The target was the pyocin activator protein PrtN, from Pseudomonadota.

Target sequence: MKTEFVLLACYEKPLIPLETFCTDIMGIKLQTARNRIAAGTFPVPLTRTGSSPMVHISDAAKYIDQQRESAA

Starting antibody Fv, with VH and VL each numbered sequentially: VH: QVQLQQSGPRLVRPSQTLSLTCAISGDSISSSSSAHSWIRQSPSRGLEWLGRTSLYPGGSNYYAVSVKSRITVNPDTSRNQFTLQLNSVTPEDTALYYCARYSYDDDSDDVKFYWGQGTLVTVSS VL: QSALTQPASVSGSPGQSITISCTGTSSDVRDGVFVSWYQQHPDKAPKVLLYDVSQRPSGVSSRFSGSKSGNTASLTISGLQAEDQADYHCSSNDKNNRQVFGGGTKLTVL

Predicted starting complex, target first:
Amino acid sequence: MKTEFVLLACYEKPLIPLETFCTDIMGIKLQTARNRIAAGTFPVPLTRTGSSPMVHISDAAKYIDQQRESAA
Amino acid sequence: QVQLQQSGPRLVRPSQTLSLTCAISGDSISSSSSAHSWIRQSPSRGLEWLGRTSLYPGGSNYYAVSVKSRITVNPDTSRNQFTLQLNSVTPEDTALYYCARYSYDDDSDDVKFYWGQGTLVTVSS
Amino acid sequence: QSALTQPASVSGSPGQSITISCTGTSSDVRDGVFVSWYQQHPDKAPKVLLYDVSQRPSGVSSRFSGSKSGNTASLTISGLQAEDQADYHCSSNDKNNRQVFGGGTKLTVL
């Protein structure tokens, strides 16, 4: 079962807000993500729709799969 | 008080490897969320980021596309320093080289930024 | 050319406010929200004034403020002082965590 399809079923859109990605998937607060972005160490690409940073479902899925592989 | 002290040669011949060291005092290179970078500056290209190493979260290295095939940035936790190696240098690599450290605590809006004193490196025969 | 475009120079008189722009021109610098600003005096290392568009590190004067509209970030210096005469650089990370600098802006205080 591809992680991307599971995420699309959960969120029903191809882009999710950065804060949602942080809280639901990474388990960190938005301020931690902003600190990592400033340091250049945030682990996924960001896109922008309007004025808000967004994460593409494909990149969120890749992050989840990478975390699973590291745990193995 | 965190300080970054640079060392390394000021003259390097073409085709050789440029090696610079940045020693960190006042904190451990691994003691918190942080990233350590090399940045250079020249009249023709201005400020140019070269690469970054991070031991947290999860360890990562990133390099500028323009030097990716020739560069390595390595942390050395035992000596509390990080290094730049740039292979096969040409006169176009002549620049003022800086090391920099960015550190932050998780969930804090207090990011700390530190820069070394700069090392002018000339590449010529 | 840099993916971040700045004016080459700006000038102002003591007490005035001035604004320096930084415009993204590459899709690789698309996060646009996370711009940093650096001040650099002659023969000195750059100093961070702002990160994440408008956040000031401890010790940076509130005379320095930042904003963003579309692909353009702005640094505003209010109450201009002689010591503000310096080079100003904007920077952002691209989608692969590679840092990019603008070409720099020389500020002259008359």

Every structure and outcome here was computed by a model, and none was measured.

## Candidate 1: VH position 107

VH p.Asp107Glu, in CDR-H3, gave a predicted gain in affinity over the starting design. The aspartate had only grazed target Lys29, and the longer glutamate found no lasting partner. Next door, VH Asp106 lost its salt bridge to target Arg36, so the contacts did not explain the gain. This candidate became the template, the design on which further changes were made.

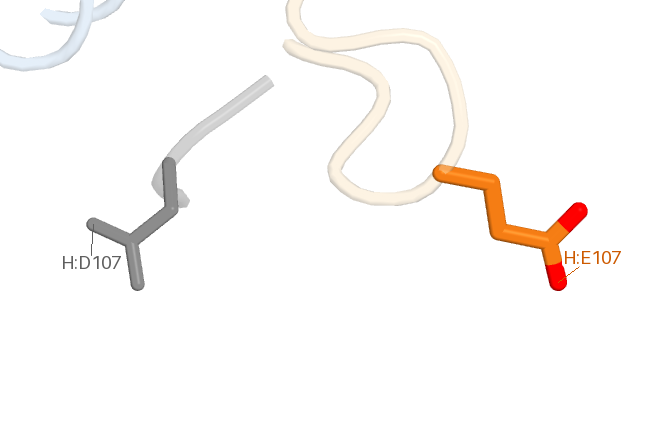
VH p.Asp107Glu with the old binder laid onto the new pose, old side chain gray and new orange; target residues, otherwise blue, are too distant to appear. The close-ups each come from a single predicted structure, whose polar contacts are dashed; the text goes by what most predictions agree on, which may be fewer bonds.

## Candidate 2: VH 35 and VL 28

Per the model, binding after VH p.Ala35Ile in CDR-H1 and VL p.Asp28Asn in CDR-L1 dropped far below the template's. VH Ala35 had rested against target Gly40, and VL Asp28 had made a backbone hydrogen bond with target Arg48. The variant could not be placed reliably. A branched isoleucine may have been too bulky for so close an approach, though neither change was tested alone. Both were dropped.

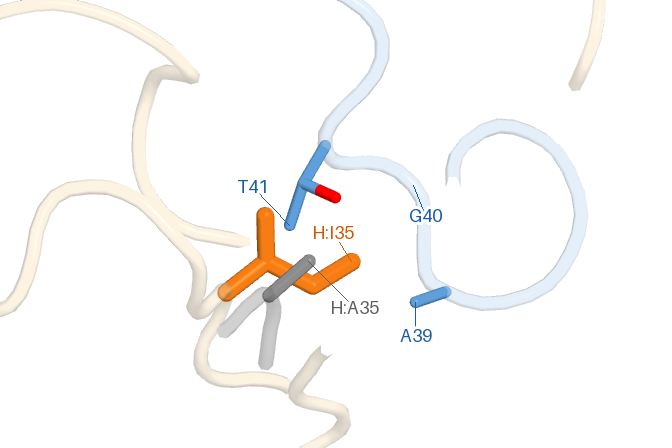
VH p.Ala35Ile beside target Ala39, Gly40 and Thr41.

## Candidate 3: VL position 34

With VL p.Phe34Tyr introduced in CDR-L1, predicted affinity fell. The phenylalanine had lain against target Arg34, Ile37 and Pro53, and tyrosine lost the proline. Its added hydroxyl may have kept the large ring from settling in the same way. The template kept phenylalanine.

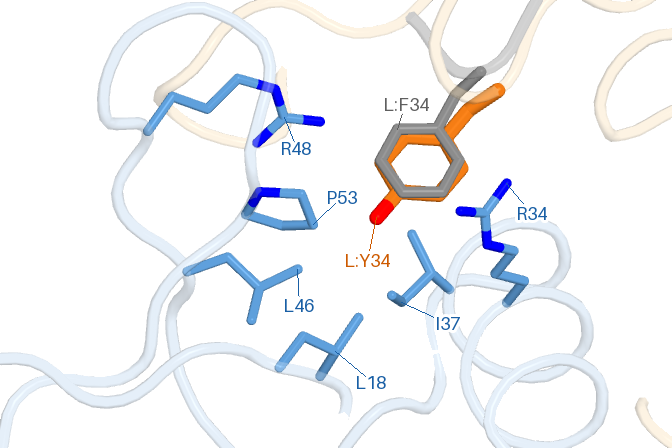
VL p.Phe34Tyr among target residues including Arg34, Ile37 and Pro53.

## Candidate 4: VL position 97

VL p.Asn97Ser, in CDR-L3, was predicted to bind more loosely than the template. Either side chain only brushed target Leu46, but elsewhere VL Asp31 lost contact with target Ser51. The shorter serine may therefore have acted indirectly, by altering how neighbouring loops sat. Asparagine stayed.

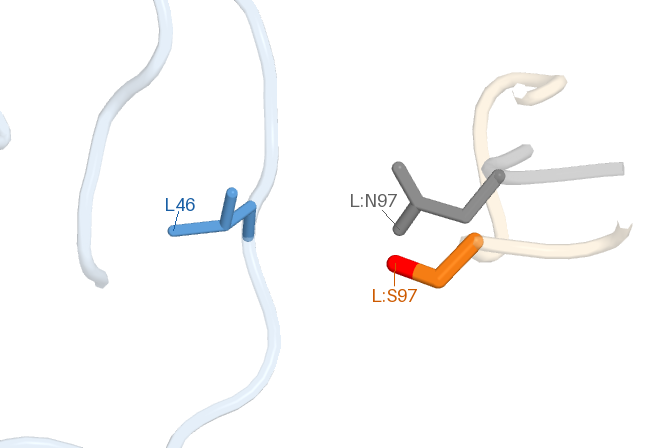
VL p.Asn97Ser beside target Leu46.

## Candidate 5: VH 33 and 58, VL 34

Combining VH p.Ser33His in CDR-H1, VH p.Gly58Ser in CDR-H2 and VL p.Phe34Tyr gave a computed loss in affinity. VH Ser33 had skimmed target Thr41, while neither new VH residue held on to the target. VL Tyr34 kept target Arg34 but traded Ile37 and Pro53 for Asn35 and Ala38, hydrogen bonding to the asparagine.

VH Asp106 regained its salt bridge to target Arg36, and VH Asp109 came off target Thr32. The loss echoed that of the tyrosine alone, although the VH changes may have contributed. None was kept.

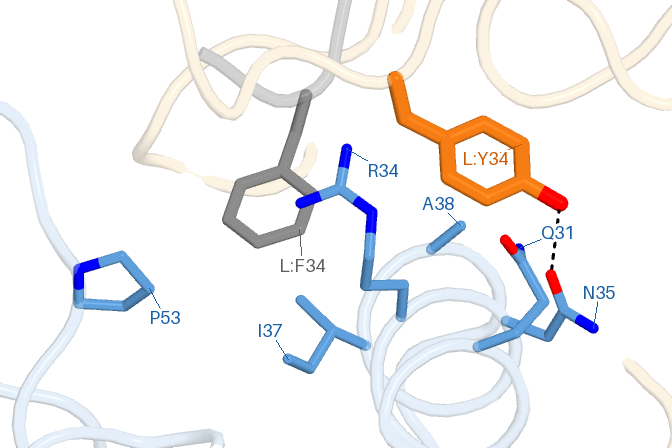
VL p.Phe34Tyr with target residues including Arg34, Asn35, Ile37 and Ala38.

## Candidate 6: VL position 31

Modelled binding after VL p.Asp31Asn, in CDR-L1, moved neither up nor down. Aspartate and its similarly sized, neutral replacement both sat against target Ser51, suggesting that the negative charge mattered little here. The template was unchanged.

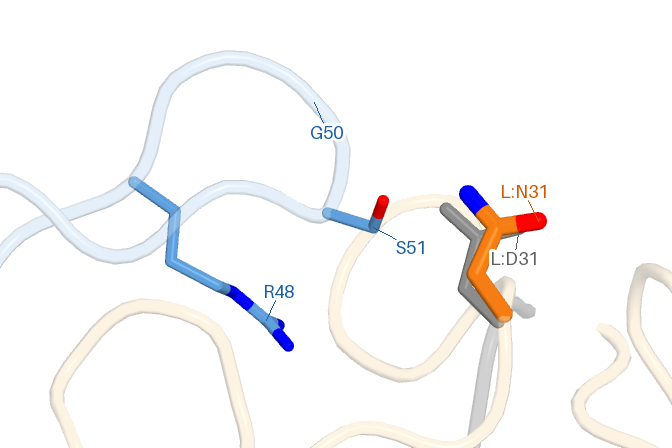
VL p.Asp31Asn near target Arg48, Gly50 and Ser51.

## Candidate 7: VH 35 and 104

With VH p.Ala35Ser and, in CDR-H3, VH p.Tyr104Asn, predicted affinity rose. Serine kept alanine's contact with target Gly40 and added a hydrogen bond to the backbone of target Ala39, a job suited to a small side chain with a hydroxyl. VH Tyr104 had leaned on target Asn35 and Arg36; asparagine met target Arg36 and Ala39 and hydrogen bonded to Thr41.

The nearby acids also rearranged. VH Asp106 touched target Thr32 and paired with Arg36, while VH Asp109 left target Thr32 and Asn35 for a salt bridge with Lys29. This comparison could not divide the credit, and both changes entered the template.

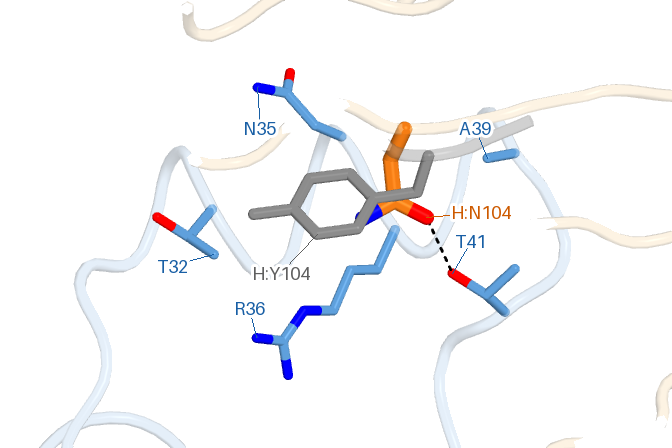
VH p.Tyr104Asn with target Thr32, Asn35, Arg36, Ala39 and Thr41.

## Candidate 8: VH 32, VL 34 and 52

The model rated VH p.Ser32Pro, VL p.Phe34Leu and VL p.Asp52Glu together as far looser than the template. VH Ser32, in CDR-H1, had just reached target Thr41. VL Phe34 had covered target Arg34, Ile37, Leu46 and Pro53, and VL Asp52, in CDR-L2, had formed a salt bridge with that arginine.

No dependable complex emerged. Proline's rigidity, the missing ring or the longer acid could each have been responsible, and all were discarded.

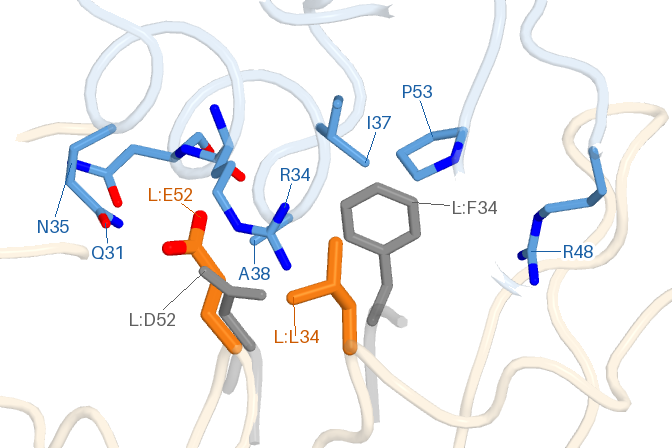
VL p.Phe34Leu and p.Asp52Glu laid onto the earlier design's pose, near target Arg34, Ile37 and Pro53.

## Candidate 9: VH 54 and VL 34

VH p.Ser54Asn, in CDR-H2, paired with VL p.Phe34Asp showed essentially no change in predicted affinity. The asparagine turned a glancing contact with target Gly40 into a hydrogen bond to its backbone, and VH Arg52 bonded there too. VL Asp34 retained only target Ile37 from the ring's former partners, and VL Val33 lost target Ser51. New hydrogen bonds may have offset lost packing, or the ring may have been dispensable. Neither change was adopted.

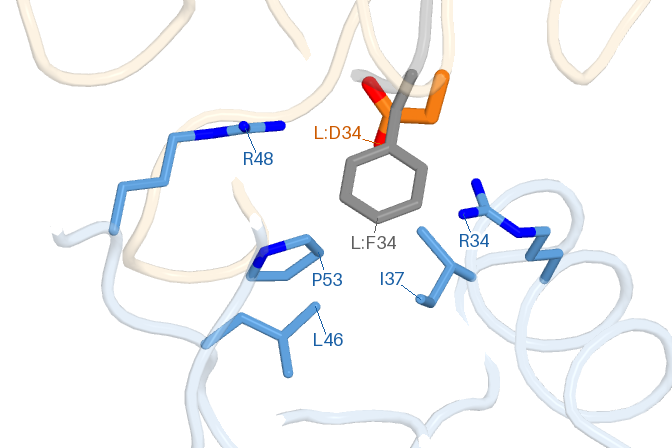
VL p.Phe34Asp with target Arg34, Ile37, Leu46, Arg48 and Pro53.

## Candidate 10: VL position 31 again

Per the model, binding after VL p.Asp31Asn stayed level with the updated template. Here the aspartate had no persistent contact, whereas asparagine settled against target Ser51. That contact apparently added little, and the template stood.

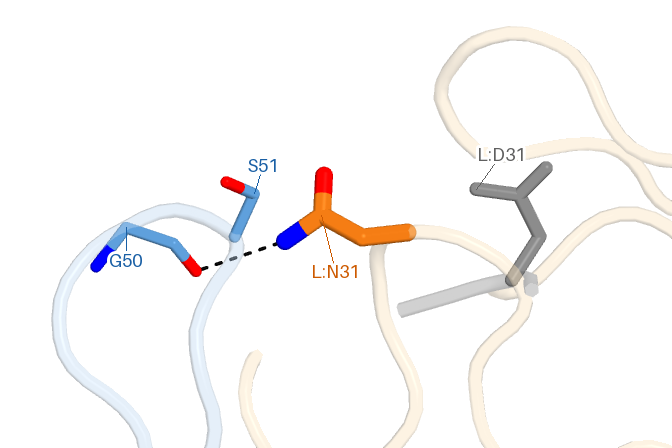
VL p.Asp31Asn beside target Gly50 and Ser51.

## Candidate 11: VH 56 and 102

With VH p.Tyr56Phe in CDR-H2 and VH p.Tyr102Asp in CDR-H3, computed affinity fell steeply. The tyrosines had rested on target Pro43 and Ala39 respectively, and the model found no convincing placement without them. Replacing a ring with a charge beside a nonpolar alanine was chemically harsher than removing a hydroxyl, but their effects were not separated. Both tyrosines stayed.

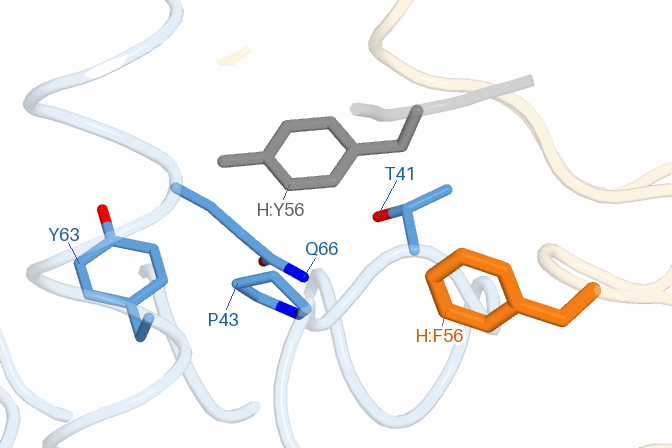
VH p.Tyr56Phe laid onto the earlier design's pose, with target Thr41, Pro43, Tyr63 and Gln66.

## Candidate 12: VL 31, 34 and 52

VL p.Asp31Asn, p.Phe34Asp and p.Asp52Trp together were predicted to bind more tightly than the template. VL Trp52 gave up the salt bridge to target Arg34, but hydrogen bonded to its backbone and lay against both it and target Ile37. VL Asp34 left the phenylalanine's patch and paired with target Arg48, while VL Asn31 only grazed target Gly50 and Ser51. Target Asn35 gained contact with VH Asn104 and a hydrogen bond with VL Tyr51, and VL Asn93 met target Arg48.

Plausibly, tryptophan took over the aromatic packing while aspartate served a different arginine. Tryptophan was not tested alone, so the credit belonged to the combination, which became the template.

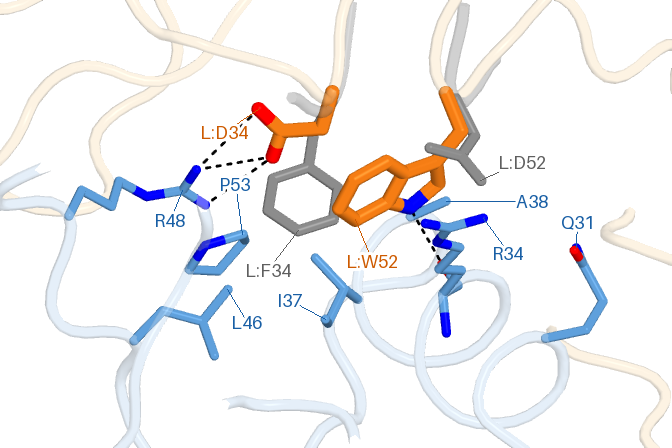
VL p.Asp52Trp and p.Phe34Asp with target residues including Arg34, Ile37 and Arg48.

## Candidate 13: VH 35 and 106, VL 94

The variant carrying VH p.Ser35Asp, VH p.Asp106Arg and VL p.Asp94Tyr showed a large predicted loss in affinity. It yielded no trustworthy structure, leaving only the old contacts as clues. VH Ser35 had bonded to the backbone of target Ala39, where a charged aspartate could not donate a hydrogen bond. VH Asp106 had paired with target Arg36, which another arginine would likely repel. VL Asp94, in CDR-L3, had scarcely met target Arg48. Any of these changes could have contributed, and none was retained.

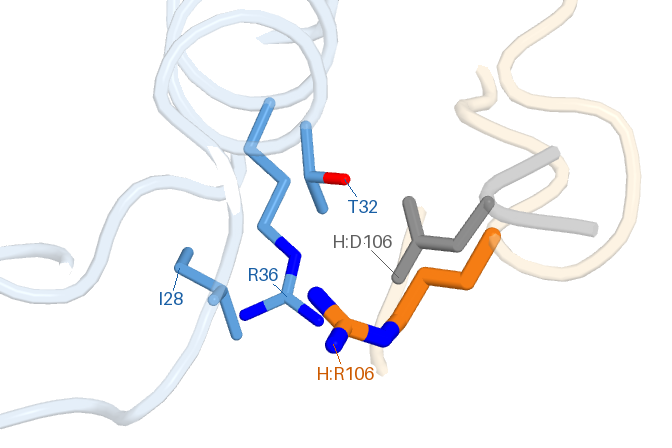
VH p.Asp106Arg laid onto the earlier design's pose, with target Ile28, Thr32 and Arg36.

## Candidate 14: VL position 34 again

Modelled binding after VL p.Asp34Ile moved downward. Isoleucine nestled against target Ile37 and Arg48 but could not make the aspartate's salt bridge. VL Asn97 lost its hydrogen bond to target Arg48, VL Asn93 swapped packing there for a backbone hydrogen bond, and VL Trp52 lost its bond to the backbone of target Arg34. In this template, the aspartate seemed to support a polar network that nonpolar contact could not replace. It remained.

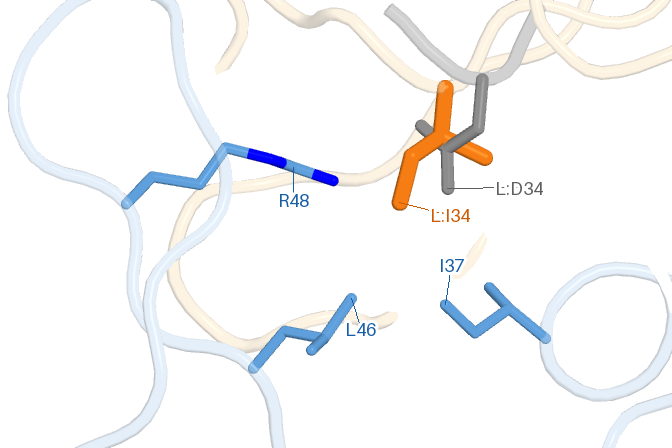
VL p.Asp34Ile with target Ile37, Leu46 and Arg48.

## Candidate 15: VH 109 and 111, VL 33

With VH p.Asp109Gln and p.Val111Phe in CDR-H3 and VL p.Val33Asn in CDR-L1, predicted affinity fell sharply. VH Gln109 exchanged the salt bridge with target Lys29 for contact with Gln31 and hydrogen bonds to Thr32. VH Phe111 added target Ala38 to valine's partners, Asn35 and Ala39. VL Asn33 only skimmed target Arg48, Ser51 and Pro53, where valine had sat against the proline.

VH Asn104 and VL Asn93 gained hydrogen bonds, but the former lost target Arg36 and Ala39, and VH Ser35 lost target Gly40. The new bonds apparently could not repay the lost packing and charge pairing. The template stood.

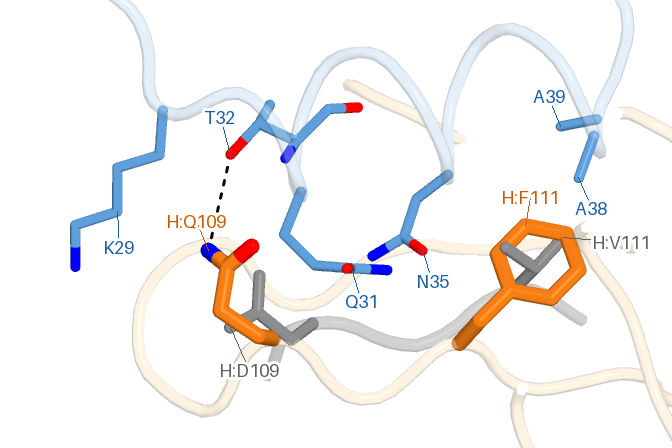
VH p.Asp109Gln and p.Val111Phe with target Lys29, Gln31, Thr32, Asn35, Ala38 and Ala39.

## Candidate 16: VH 52, 56 and 106

The model judged VH p.Arg52Ser, p.Tyr56Glu and p.Asp106Gly together to be much looser than the template. VH Arg52, in CDR-H2, had lain on target Gly40; serine bonded to the backbone of target Ala39 instead. VH Glu56 abandoned tyrosine's hold on target Thr41 and the Phe42 backbone to pair with Arg36. VH Gly106 lost that arginine and target Thr32, merely brushing Lys29.

The binder shifted, and VH Asn104 lost its packing along the target helix. Moving the salt bridge to another loop may have pulled the interface out of register. These changes were dropped.

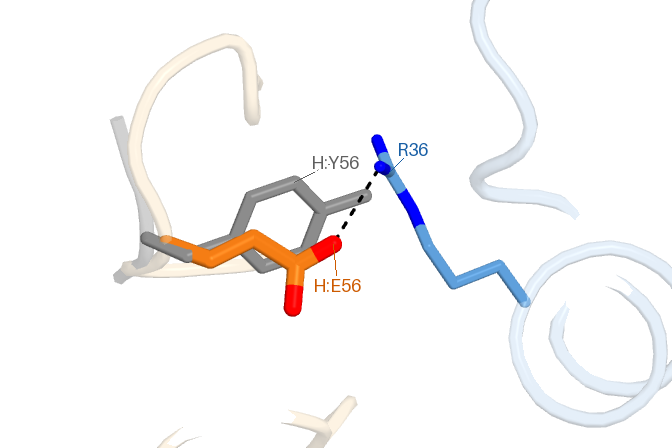
VH p.Tyr56Glu beside target Arg36, with the old binder laid onto the new pose.

## Candidate 17: VH 35, 52 and 56

VH p.Ser35Asn, p.Arg52Gly and p.Tyr56Trp produced a large computed loss in affinity. VH Asn35 lost serine's hydrogen bond and only grazed target Ala39 and Thr41. VH Gly52 let go of target Gly40, and VH Trp56 rested on target Pro43 in place of Thr41 and Phe42. The binder moved, also costing contacts at VH Asn104, VL Trp52 and VL Asn93. Together, the replaced residues probably helped position it on this target loop, and the template kept them.

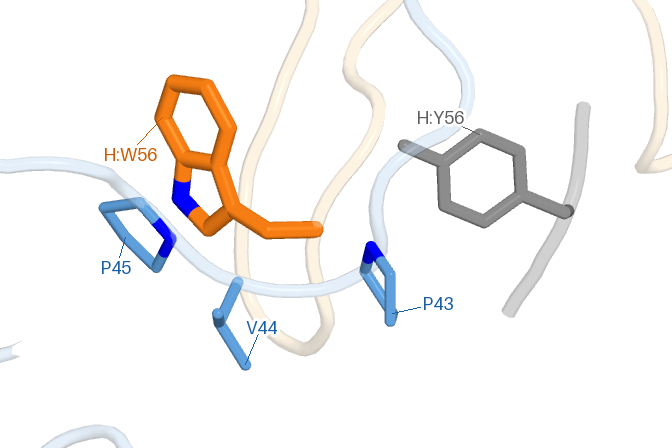
VH p.Tyr56Trp near target Pro43, Val44 and Pro45, with the old binder laid onto the new pose.

## Candidate 18: VH position 104

Per the model, binding after the reversion VH p.Asn104Tyr held about steady. Tyrosine kept target Asn35 and Arg36 but lost Ala39 and the hydrogen bond to Thr41. VH Asp106 released target Thr32 and Arg36, while VH Asp109 returned from target Lys29 to Thr32 and Asn35.

CDR-H3 thus seemed to have two comparable arrangements. That pointed to VH Ser35 as the likelier source of candidate 7's gain, although VL had changed in the meantime. Asparagine stayed.

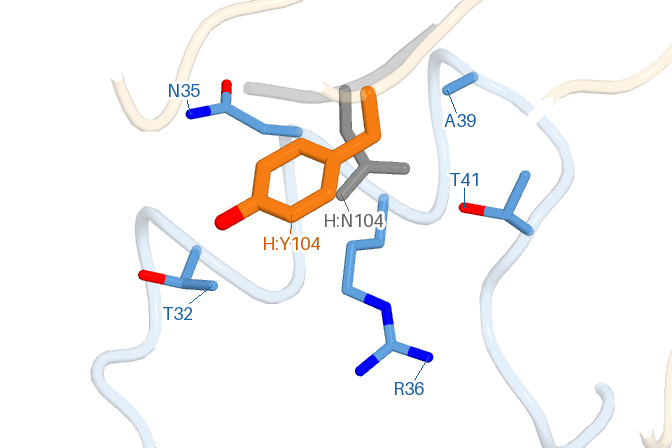
VH p.Asn104Tyr with target Thr32, Asn35, Arg36, Ala39 and Thr41.

## The resulting design

Candidate 12 was the best overall, with predicted binding far better than the start's and an interface modelled with moderate confidence. It carried VH p.Ala35Ser, p.Tyr104Asn and p.Asp107Glu, along with VL p.Asp31Asn, p.Phe34Asp and p.Asp52Trp.

Final sequence: VH: QVQLQQSGPRLVRPSQTLSLTCAISGDSISSSSSSHSWIRQSPSRGLEWLGRTSLYPGGSNYYAVSVKSRITVNPDTSRNQFTLQLNSVTPEDTALYYCARYSNDDESDDVKFYWGQGTLVTVSS VL: QSALTQPASVSGSPGQSITISCTGTSSDVRNGVDVSWYQQHPDKAPKVLLYWVSQRPSGVSSRFSGSKSGNTASLTISGLQAEDQADYHCSSNDKNNRQVFGGGTKLTVL

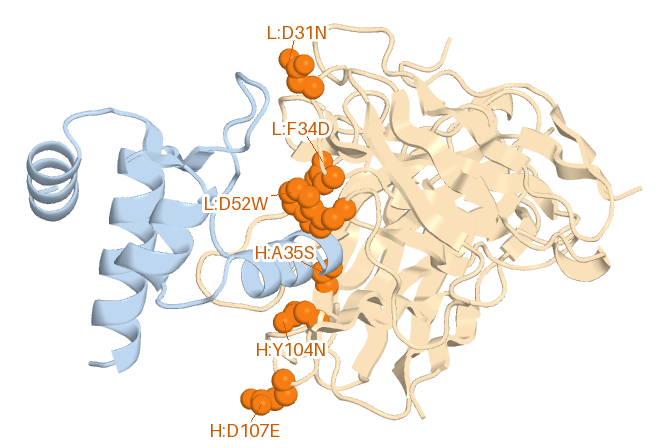
The whole final complex, with the target pale blue, the binder pale orange and side chains that differ from the start as orange spheres.

## What PrtN wanted from a binder

Around target Ala39 to Phe42, the predictions favored a close fit with hydrogen bonds to the backbone: a small donor at VH 35, accompanied by VH Arg52, Tyr56 and Tyr102. Along the target helix, VH Val111 supplied compact packing, and VH 104 accepted asparagine or tyrosine. Acids at VH 106 and 109 complemented target Arg36 and Lys29, although those salt bridges could be traded for other contacts.

On VL, the model preferred tryptophan at 52, against target Arg34 and Ile37, combined with aspartate at 34, which joined VL Asn93 and Asn97 around target Arg48. VL Val33 covered target Pro53, and VL 31 tolerated either acid or amide.

The predictions argued against serine at VL 97 and against tyrosine or isoleucine at VL 34, in the templates where each was tried. They also disfavored residues larger than serine at VH 35, charge reversal at VH 106 and replacement of VH Arg52, Tyr56 or Tyr102, though these warnings came only from combined changes. Extra hydrogen bonds were no guarantee of better predicted binding when the surrounding fit was lost.